Client: What surface does this nanobody cover on its target, an ASCH domain-containing protein from the Microgenomates group?

Consultant: A patch of helices and loops, mixing nonpolar and charged side chains. Every structure and outcome here reflects a computer prediction of the interface, not a laboratory measurement.

Client: The target sequence is: MSKWLLKFASYKQKDDIFNMVKSGEKTIETRPYDPRKKRNYSIVKPGDILIFYSLDSKKRIEKIATFIHIYNSVEEMVRTEPVDNIFPGIKTPENLLKVYEEVKKKWGKSYANKLEKYGIVAIGFR

The starting nanobody is: QVQLQESGGGLVQAGGSLRLSCAASGSPSRIRGMGWYRQAPGKQREFVAISYFFLKIYAGSVKGRFTISRDNAKNTVYLQMNSLEPEDTAVYYCNVAYGKSEYWGQGTQVTVSA

In silico complex, binder last:
Amino acid sequence: MSKWLLKFASYKQKDDIFNMVKSGEKTIETRPYDPRKKRNYSIVKPGDILIFYSLDSKKRIEKIATFIHIYNSVEEMVRTEPVDNIFPGIKTPENLLKVYEEVKKKWGKSYANKLEKYGIVAIGFR
Amino acid sequence: QVQLQESGGGLVQAGGSLRLSCAASGSPSRIRGMGWYRQAPGKQREFVAISYFFLKIYAGSVKGRFTISRDNAKNTVYLQMNSLEPEDTAVYYCNVAYGKSEYWGQGTQVTVSA
Repeated sequence: MSKWLLKFASYKQKDDIFNMVKSGEKTIETRPYDPRKKRNYSIVKPGDILIFYSLDSKKRIEKIATFIHIYNSVEEMVRTEPVDNIFPGIKTPENLLKVYEEVKKKWGKSYANKLEKYGIVAIGFR
Repeated sequence: QVQLQESGGGLVQAGGSLRLSCAASGSPSRIRGMGWYRQAPGKQREFVAISYFFLKIYAGSVKGRFTISRDNAKNTVYLQMNSLEPEDTAVYYCNVAYGKSEYWGQGTQVTVSA
């Protein structure tokens, strides 16, 4: 059983994503896949402890991983996963794709390059 | 139950501007996103724009001409529509994602004359 720290660095988001994890509305977190690292999100196992940490409020909550899915692209992921469980309030795969296009612009070239080159990991939790 | 109050529609000549408003009741902390869809006669309702956290997402056909903004203290979303074209003629619907639920306004007519 491993523990994984998942930080929400959303100074401009004011804990909105953290609160959706806390409420149970968000049950899937995504991270770029980086297979160059030995310890990367693809080795998360069901039963592992996910520690969600808010940089804004300094609060944390623990959840239990339920599945780990690896996708070659955001496009593949949004066709498969329930998009509302990733970003509650985003109702269609098309709109979630638009969200990731904006996120790639805002989070910088390293984030975008990993998504394009290696794909994305979806981590389910309860 | 969330109640939505829309305003700001009307008739405008091509090249003109309009500003739509939509105020939502309910808890601000439950609002996940606020945005706009539109439906022209004989067409399916189509996405226009959504304000979701710090992200603003636009349909390609309106990007650069329309600006979405939100006043979180008033639970109100605005759509500033500039450089309007006849093809923008439609009923515009406010859409609010509230928790896992979705609410729609009654619609406001925007008519852009040549």

Numbering is sequential along each chain, not an antibody scheme. What happens with the binder changes R32N, Y52A and I57T?

Consultant: R32, in CDR1, touches target M20 and P88 and forms a salt bridge with E25. In CDR2, Y52 lies along the target's F87–I90 loop, hydrogen-bonding to the P88 backbone, while I57 meets target K98, V99 and E102. The modelled interface deteriorates sharply. N32 and T57 hydrogen-bond to target E25 and K98 respectively, but A52 hardly reaches the loop. Lost packing probably matters, though no change is isolated.

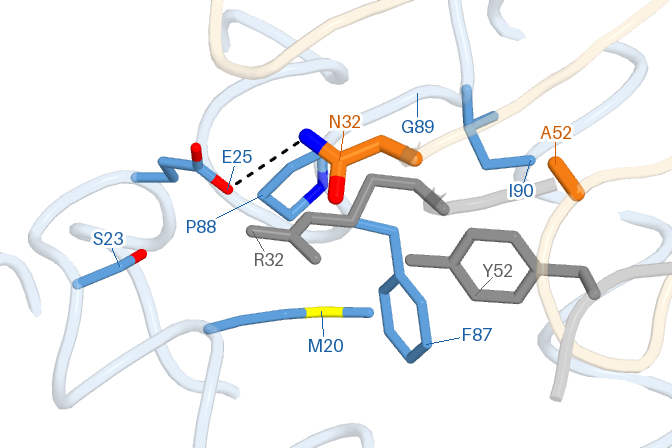
R32N and Y52A near target E25 and F87–I90, with old side chains gray, new ones orange and target residues blue. In every panel, a dashed line is a polar contact in that particular model; the text follows the consensus of the predictions, so the two can differ.

Client: Back on the starting design, what about Y52L with L55H?

Consultant: Y52 covers that loop, and L55 touches target V99 and K106. Predicted affinity decreases greatly. H55 meets target F87, V99 and E102, while L52 keeps only G89 and I90. Leucine has neither ring nor hydroxyl, which may explain part of the loss.

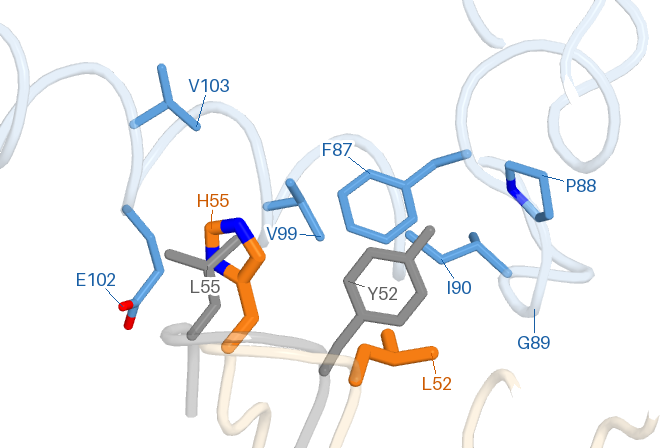
Y52L and L55H beside target F87–I90, V99 and E102.

Client: And L55M with Y58F?

Consultant: L55 rests against target V99 and K106, and Y58 grazes K98. The modelled interface improves, so both changes carry forward. M55 touches target V99 and E102, while F58 still only grazes K98. Flexible methionine may suit this helix, but neither change can take the credit alone.

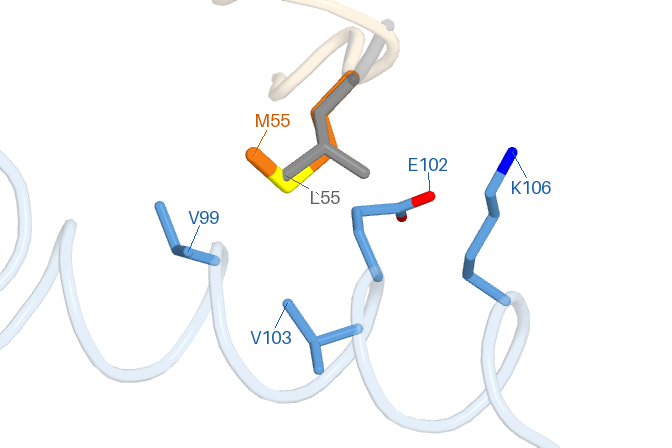
L55M beside target V99, E102 and K106.

Client: What does K100N do?

Consultant: K100, in CDR3, touches target E25, forms a salt bridge with D84 and hydrogen-bonds to N85. Against the best design so far, predicted affinity decreases steeply. N100 only brushes target E25 and K91, suggesting that lysine's reach and charge matter among these acidic residues.

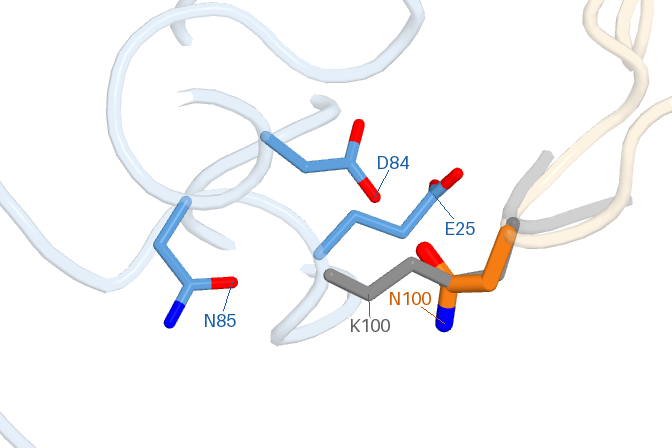
K100N near target E25, D84 and N85.

Client: How about R32K?

Consultant: R32 lies against target M20 and pairs with E25. The modelled interface deteriorates. K32 keeps both interactions and adds target G89, so the contacts do not explain the result.

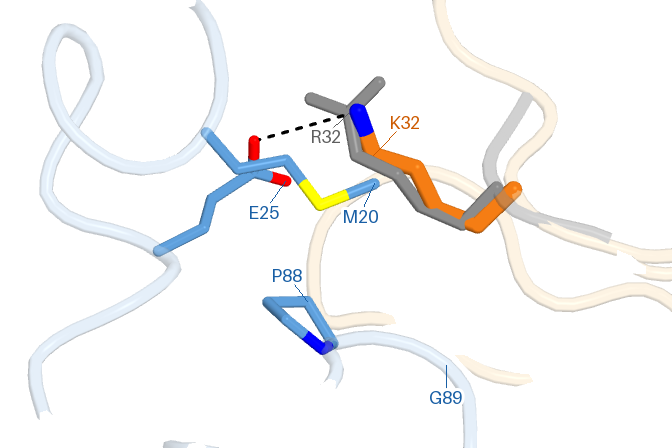
R32K near target M20, E25 and G89.

Client: And R32L together with K100Y?

Consultant: The old residues form salt bridges, R32 with target E25 and K100 with D84. There is a large decrease in predicted affinity. L32 touches target M20 and P88, while Y100 meets G24 and E25 and hydrogen-bonds to the G24 backbone. These contacts apparently cannot replace those lost.

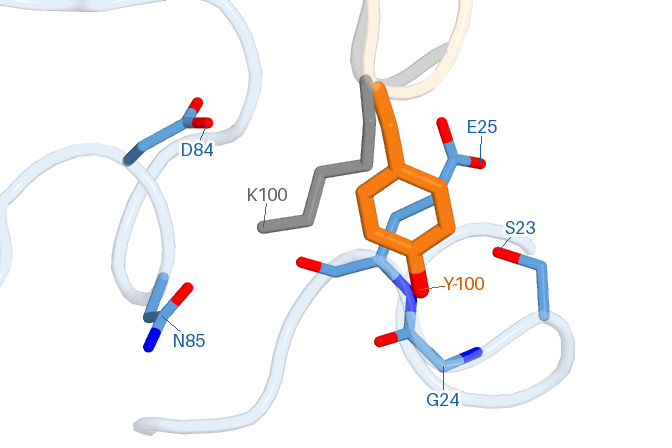
K100Y near target G24, E25 and D84.

Client: What about I57S?

Consultant: I57 sits against target K98 and V99. The modelled interface deteriorates. S57 touches and hydrogen-bonds to K98 but loses V99, and binder framework residue F47 loses target N95. This helix face probably prefers nonpolar bulk to a small polar group.

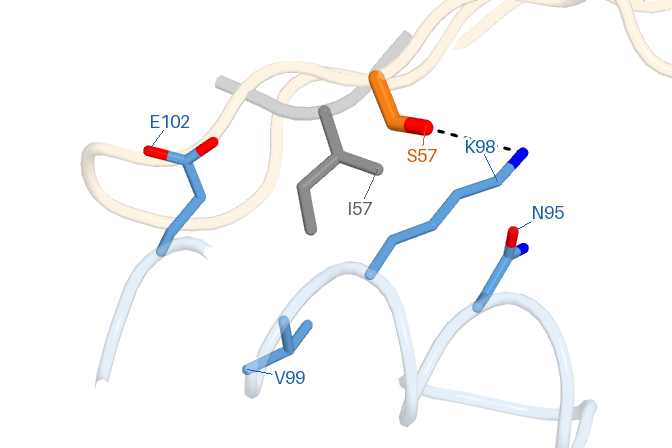
I57S beside target N95, K98 and V99.

Client: How do R32Y, F54W and I57D fare?

Consultant: R32 contacts target M20 and E25, F54 in CDR2 touches K106, and I57 covers K98 and V99. Predicted affinity decreases sharply. Y32 hydrogen-bonds to target E25, W54 spreads across Y11, F87, V99, E102 and V103, and D57 forms a salt bridge with K98. However, the binder shifts and its Y52 loses packing against target P88, so the new contacts may come at the expense of the original fit.

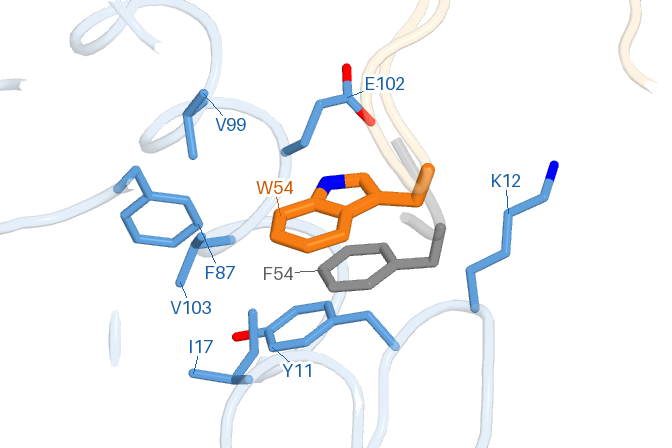
F54W among target Y11, F87, V99 and V103.

Client: And K100Y alone?

Consultant: K100 engages target E25, D84 and N85. The modelled interface deteriorates greatly. Y100 lies against target S23 and E25, without the links to D84 and N85. Since asparagine also fares poorly, the position seems to need a long, positive side chain.

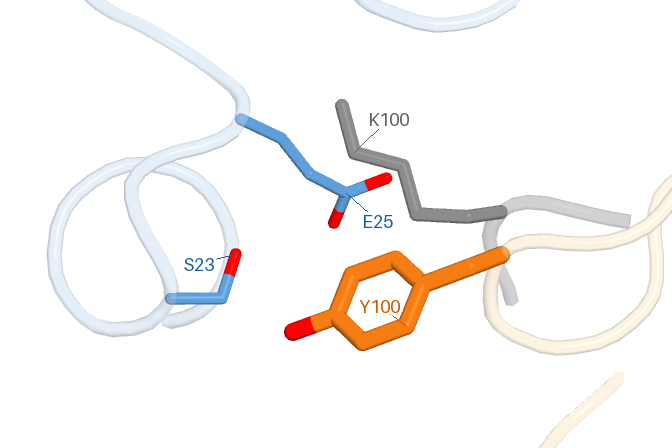
K100Y near target S23 and E25, with the old binder laid onto the new pose.

Client: What does F53M do?

Consultant: F53, in CDR2, rests on the target's helical residues D16, I17 and M20. Predicted affinity increases, and the change is kept. M53 holds those contacts and also reaches target F87, perhaps because a flexible chain fits between helix and loop more easily than a rigid ring.

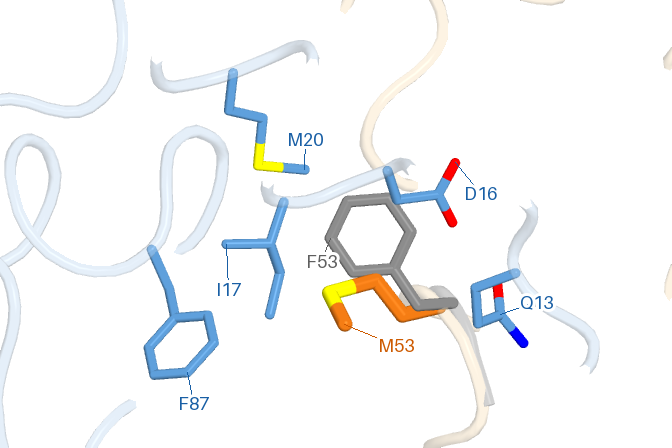
F53M among target D16, I17, M20 and F87.

Client: How about A59F?

Consultant: A59, in CDR2, just skims target K98. The modelled interface deteriorates. F59 finds no lasting target contact, so its ring adds no evident packing, though the contacts leave the loss unexplained.

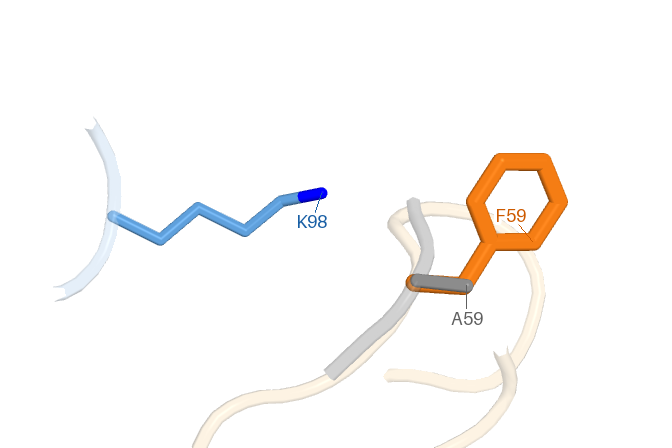
A59F near target K98.

Client: And G33S, I50L and F54Y?

Consultant: G33, in CDR1, has no stable contact, I50 in CDR2 grazes target G89 and I90, and F54 touches target E102 and K106. The modelled interface improves, making this the best design so far. S33 hydrogen-bonds to the target's G89 backbone, and L50 brushes I90. Y54 touches target Q13 and K106, bonding to Q13 through its own backbone. The new hydrogen bonds plausibly help, but the contributions cannot be separated.

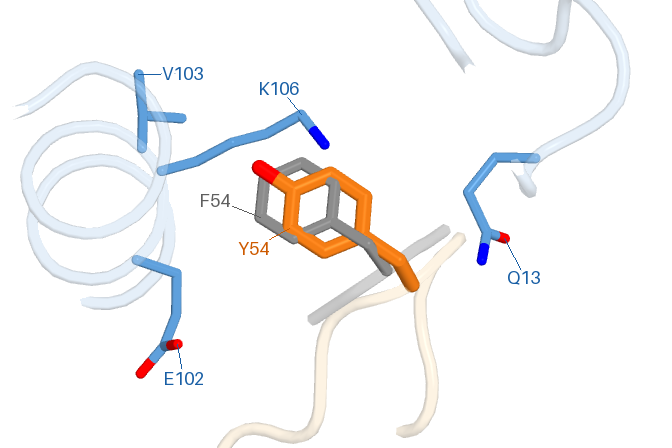
F54Y near target Q13, E102 and K106.

Client: From there, what about Y54T?

Consultant: Y54 contacts target Q13 and K106. Predicted affinity is essentially unchanged, so tyrosine stays. T54 lies against target Y11, K12 and Q13 and hydrogen-bonds to the Y11 backbone, apparently an even trade.

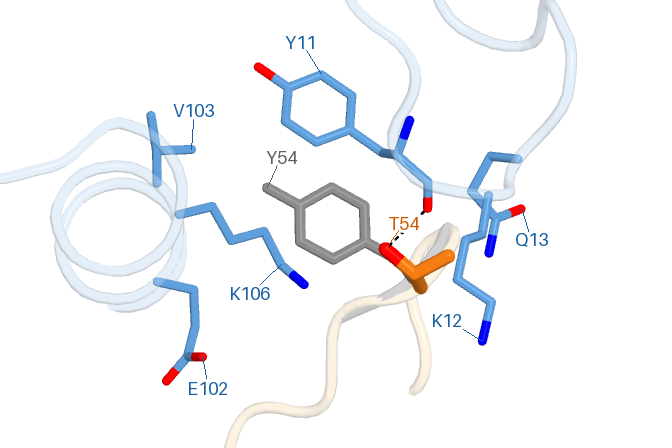
Y54T near target Y11, K12, Q13 and K106.

Client: What happens with Y52S and G99D?

Consultant: Y52 covers target M20 and F87–I90, while binder G99, in CDR3, scarcely meets target E25. The modelled interface deteriorates. S52 only skims the loop, and D99 puts a negative charge near E25. Lost packing, repulsion or both could be responsible.

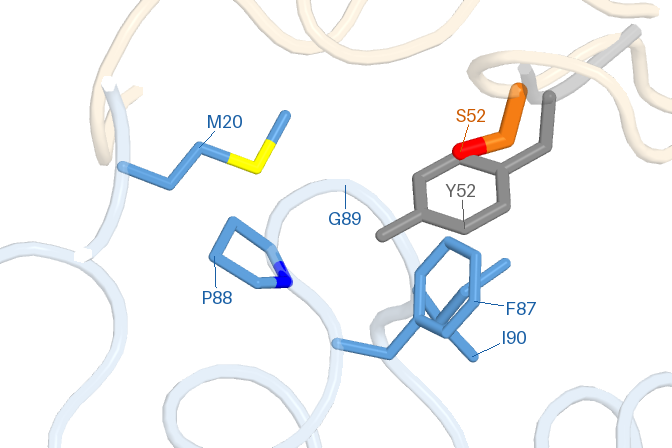
Y52S beside target M20 and F87–I90.

Client: And Y52G with A97I?

Consultant: Y52 spans the same patch, and A97, in CDR3, touches target G89. Predicted affinity decreases. I97 reaches target K91 as well as G89, but G52 makes no lasting contact. The added bulk probably cannot make up for the missing tyrosine.

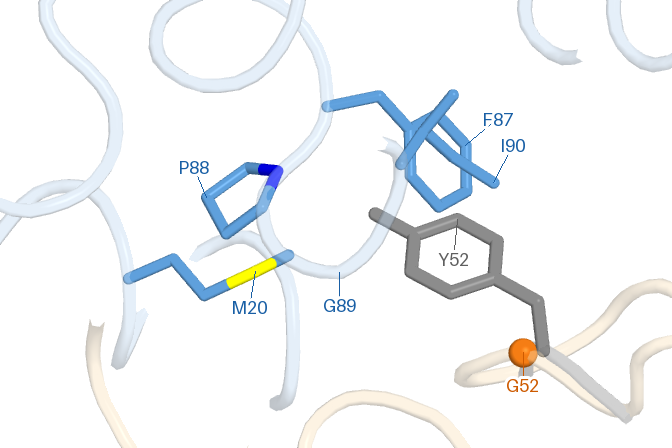
Y52G beside target M20 and F87–I90.

Client: How does R32V fare?

Consultant: R32 touches target M20 and P88 and pairs with E25. The modelled interface holds about level, and arginine stays. V32 rests on target D16 and M20, while binder R30 gains contact with target K14 and D16. The salt bridge thus looks dispensable in this design, perhaps because other packing compensates.

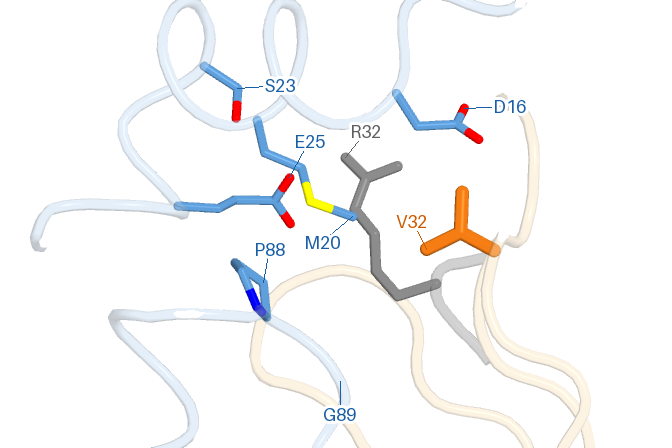
R32V near target D16, M20 and E25.

Client: What about M55G?

Consultant: M55 lies against target V99 and E102. Predicted affinity hardly moves, and methionine is retained. G55 has no stable contact, and binder Y52 loses target P88 and G89 while gaining V99. A new hydrogen bond from binder Y37 to target N95 may offset some of this, but the tolerance is not fully explained.

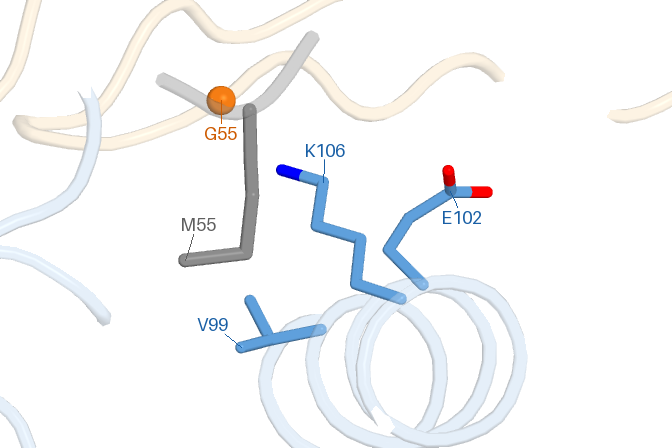
M55G near target V99, E102 and K106.

Client: And M55L with I57L?

Consultant: M55 touches target V99 and E102, and I57 touches K98 and V99. The modelled interface is much the same, so neither change is adopted. Both leucines keep those partners, suggesting that this helix accepts similar nonpolar shapes.

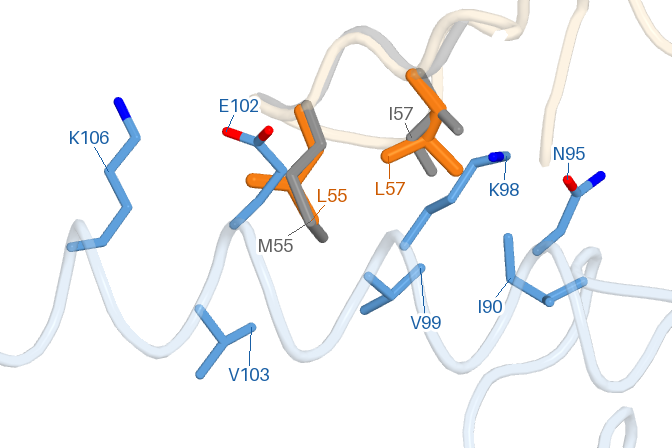
M55L and I57L beside target K98, V99 and E102.

Client: What do Y52S, K56W and E102S do?

Consultant: Y52 covers target M20 and F87–I90, and K56, in CDR2, grazes target E102. The binder's own E102, in CDR3, touches target K91. Predicted affinity decreases drastically. The binder cannot be placed reliably, so there are no new contacts to interpret. Losing tyrosine may contribute, but the earlier design containing Y52S suffers less, so the accompanying changes probably matter too.

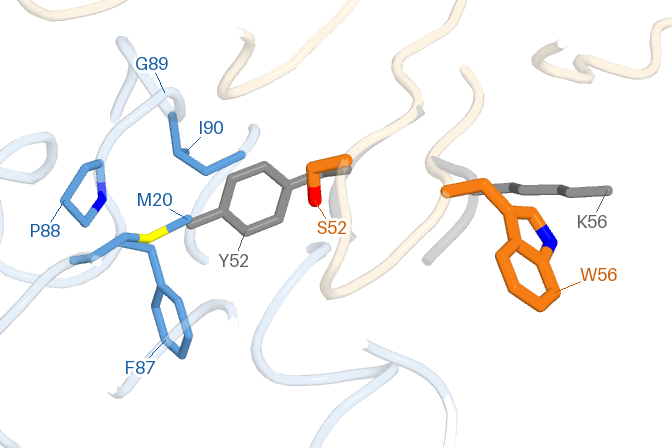
Y52S and K56W near target M20 and F87–I90, with the variant laid onto the earlier design's pose.

Client: Which design is best overall?

Consultant: The one carrying G33S, I50L, F53M, F54Y, L55M and Y58F. Its modelled interface is confidently placed and greatly improved over the start. Its sequence is: QVQLQESGGGLVQAGGSLRLSCAASGSPSRIRSMGWYRQAPGKQREFVALSYMYMKIFAGSVKGRFTISRDNAKNTVYLQMNSLEPEDTAVYYCNVAYGKSEYWGQGTQVTVSA

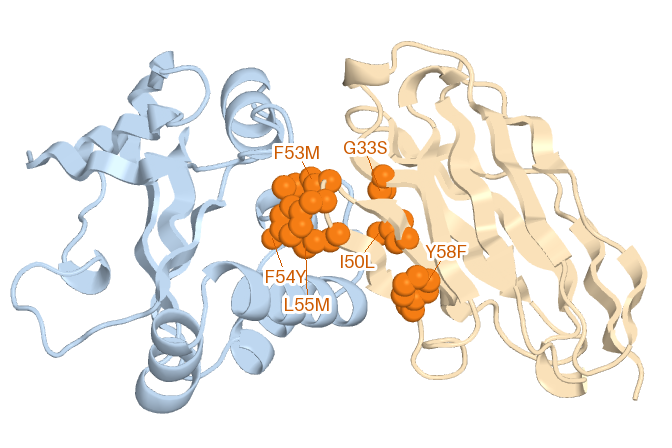
The whole final complex, with the target pale blue, the binder pale orange and side chains that differ from the start as orange spheres.

Client: So what does this target want from a binder?

Consultant: The predictions favor tyrosine at binder position 52, covering the target's F87–I90 loop and hydrogen-bonding to its backbone. Every design replacing it fares worse, although each includes other changes. They also favor lysine at 100, near target E25 and D84. Asparagine or tyrosine there is very costly, even though the best design shows only its packing against E25.

Around these, the predictions favor methionine at binder 53 against target D16 and I17, and isoleucine or leucine at 57 against K98 and V99. Binder S33, L50 and Y54 help as a group, with new hydrogen bonds involving backbone atoms, while F47, A97 and E102 supply further packing. Positions 54 and 55 allow some variety, and 32 accepts valine, although lysine falls short of arginine in an earlier design.

They argue against shrinking binder residue 52, removing the charge at 100, or placing a small polar residue at 57 or phenylalanine at 59. An acidic group beside target E25 is also suspect, as are extra contacts that come with a shift in the binder's fit on the loop.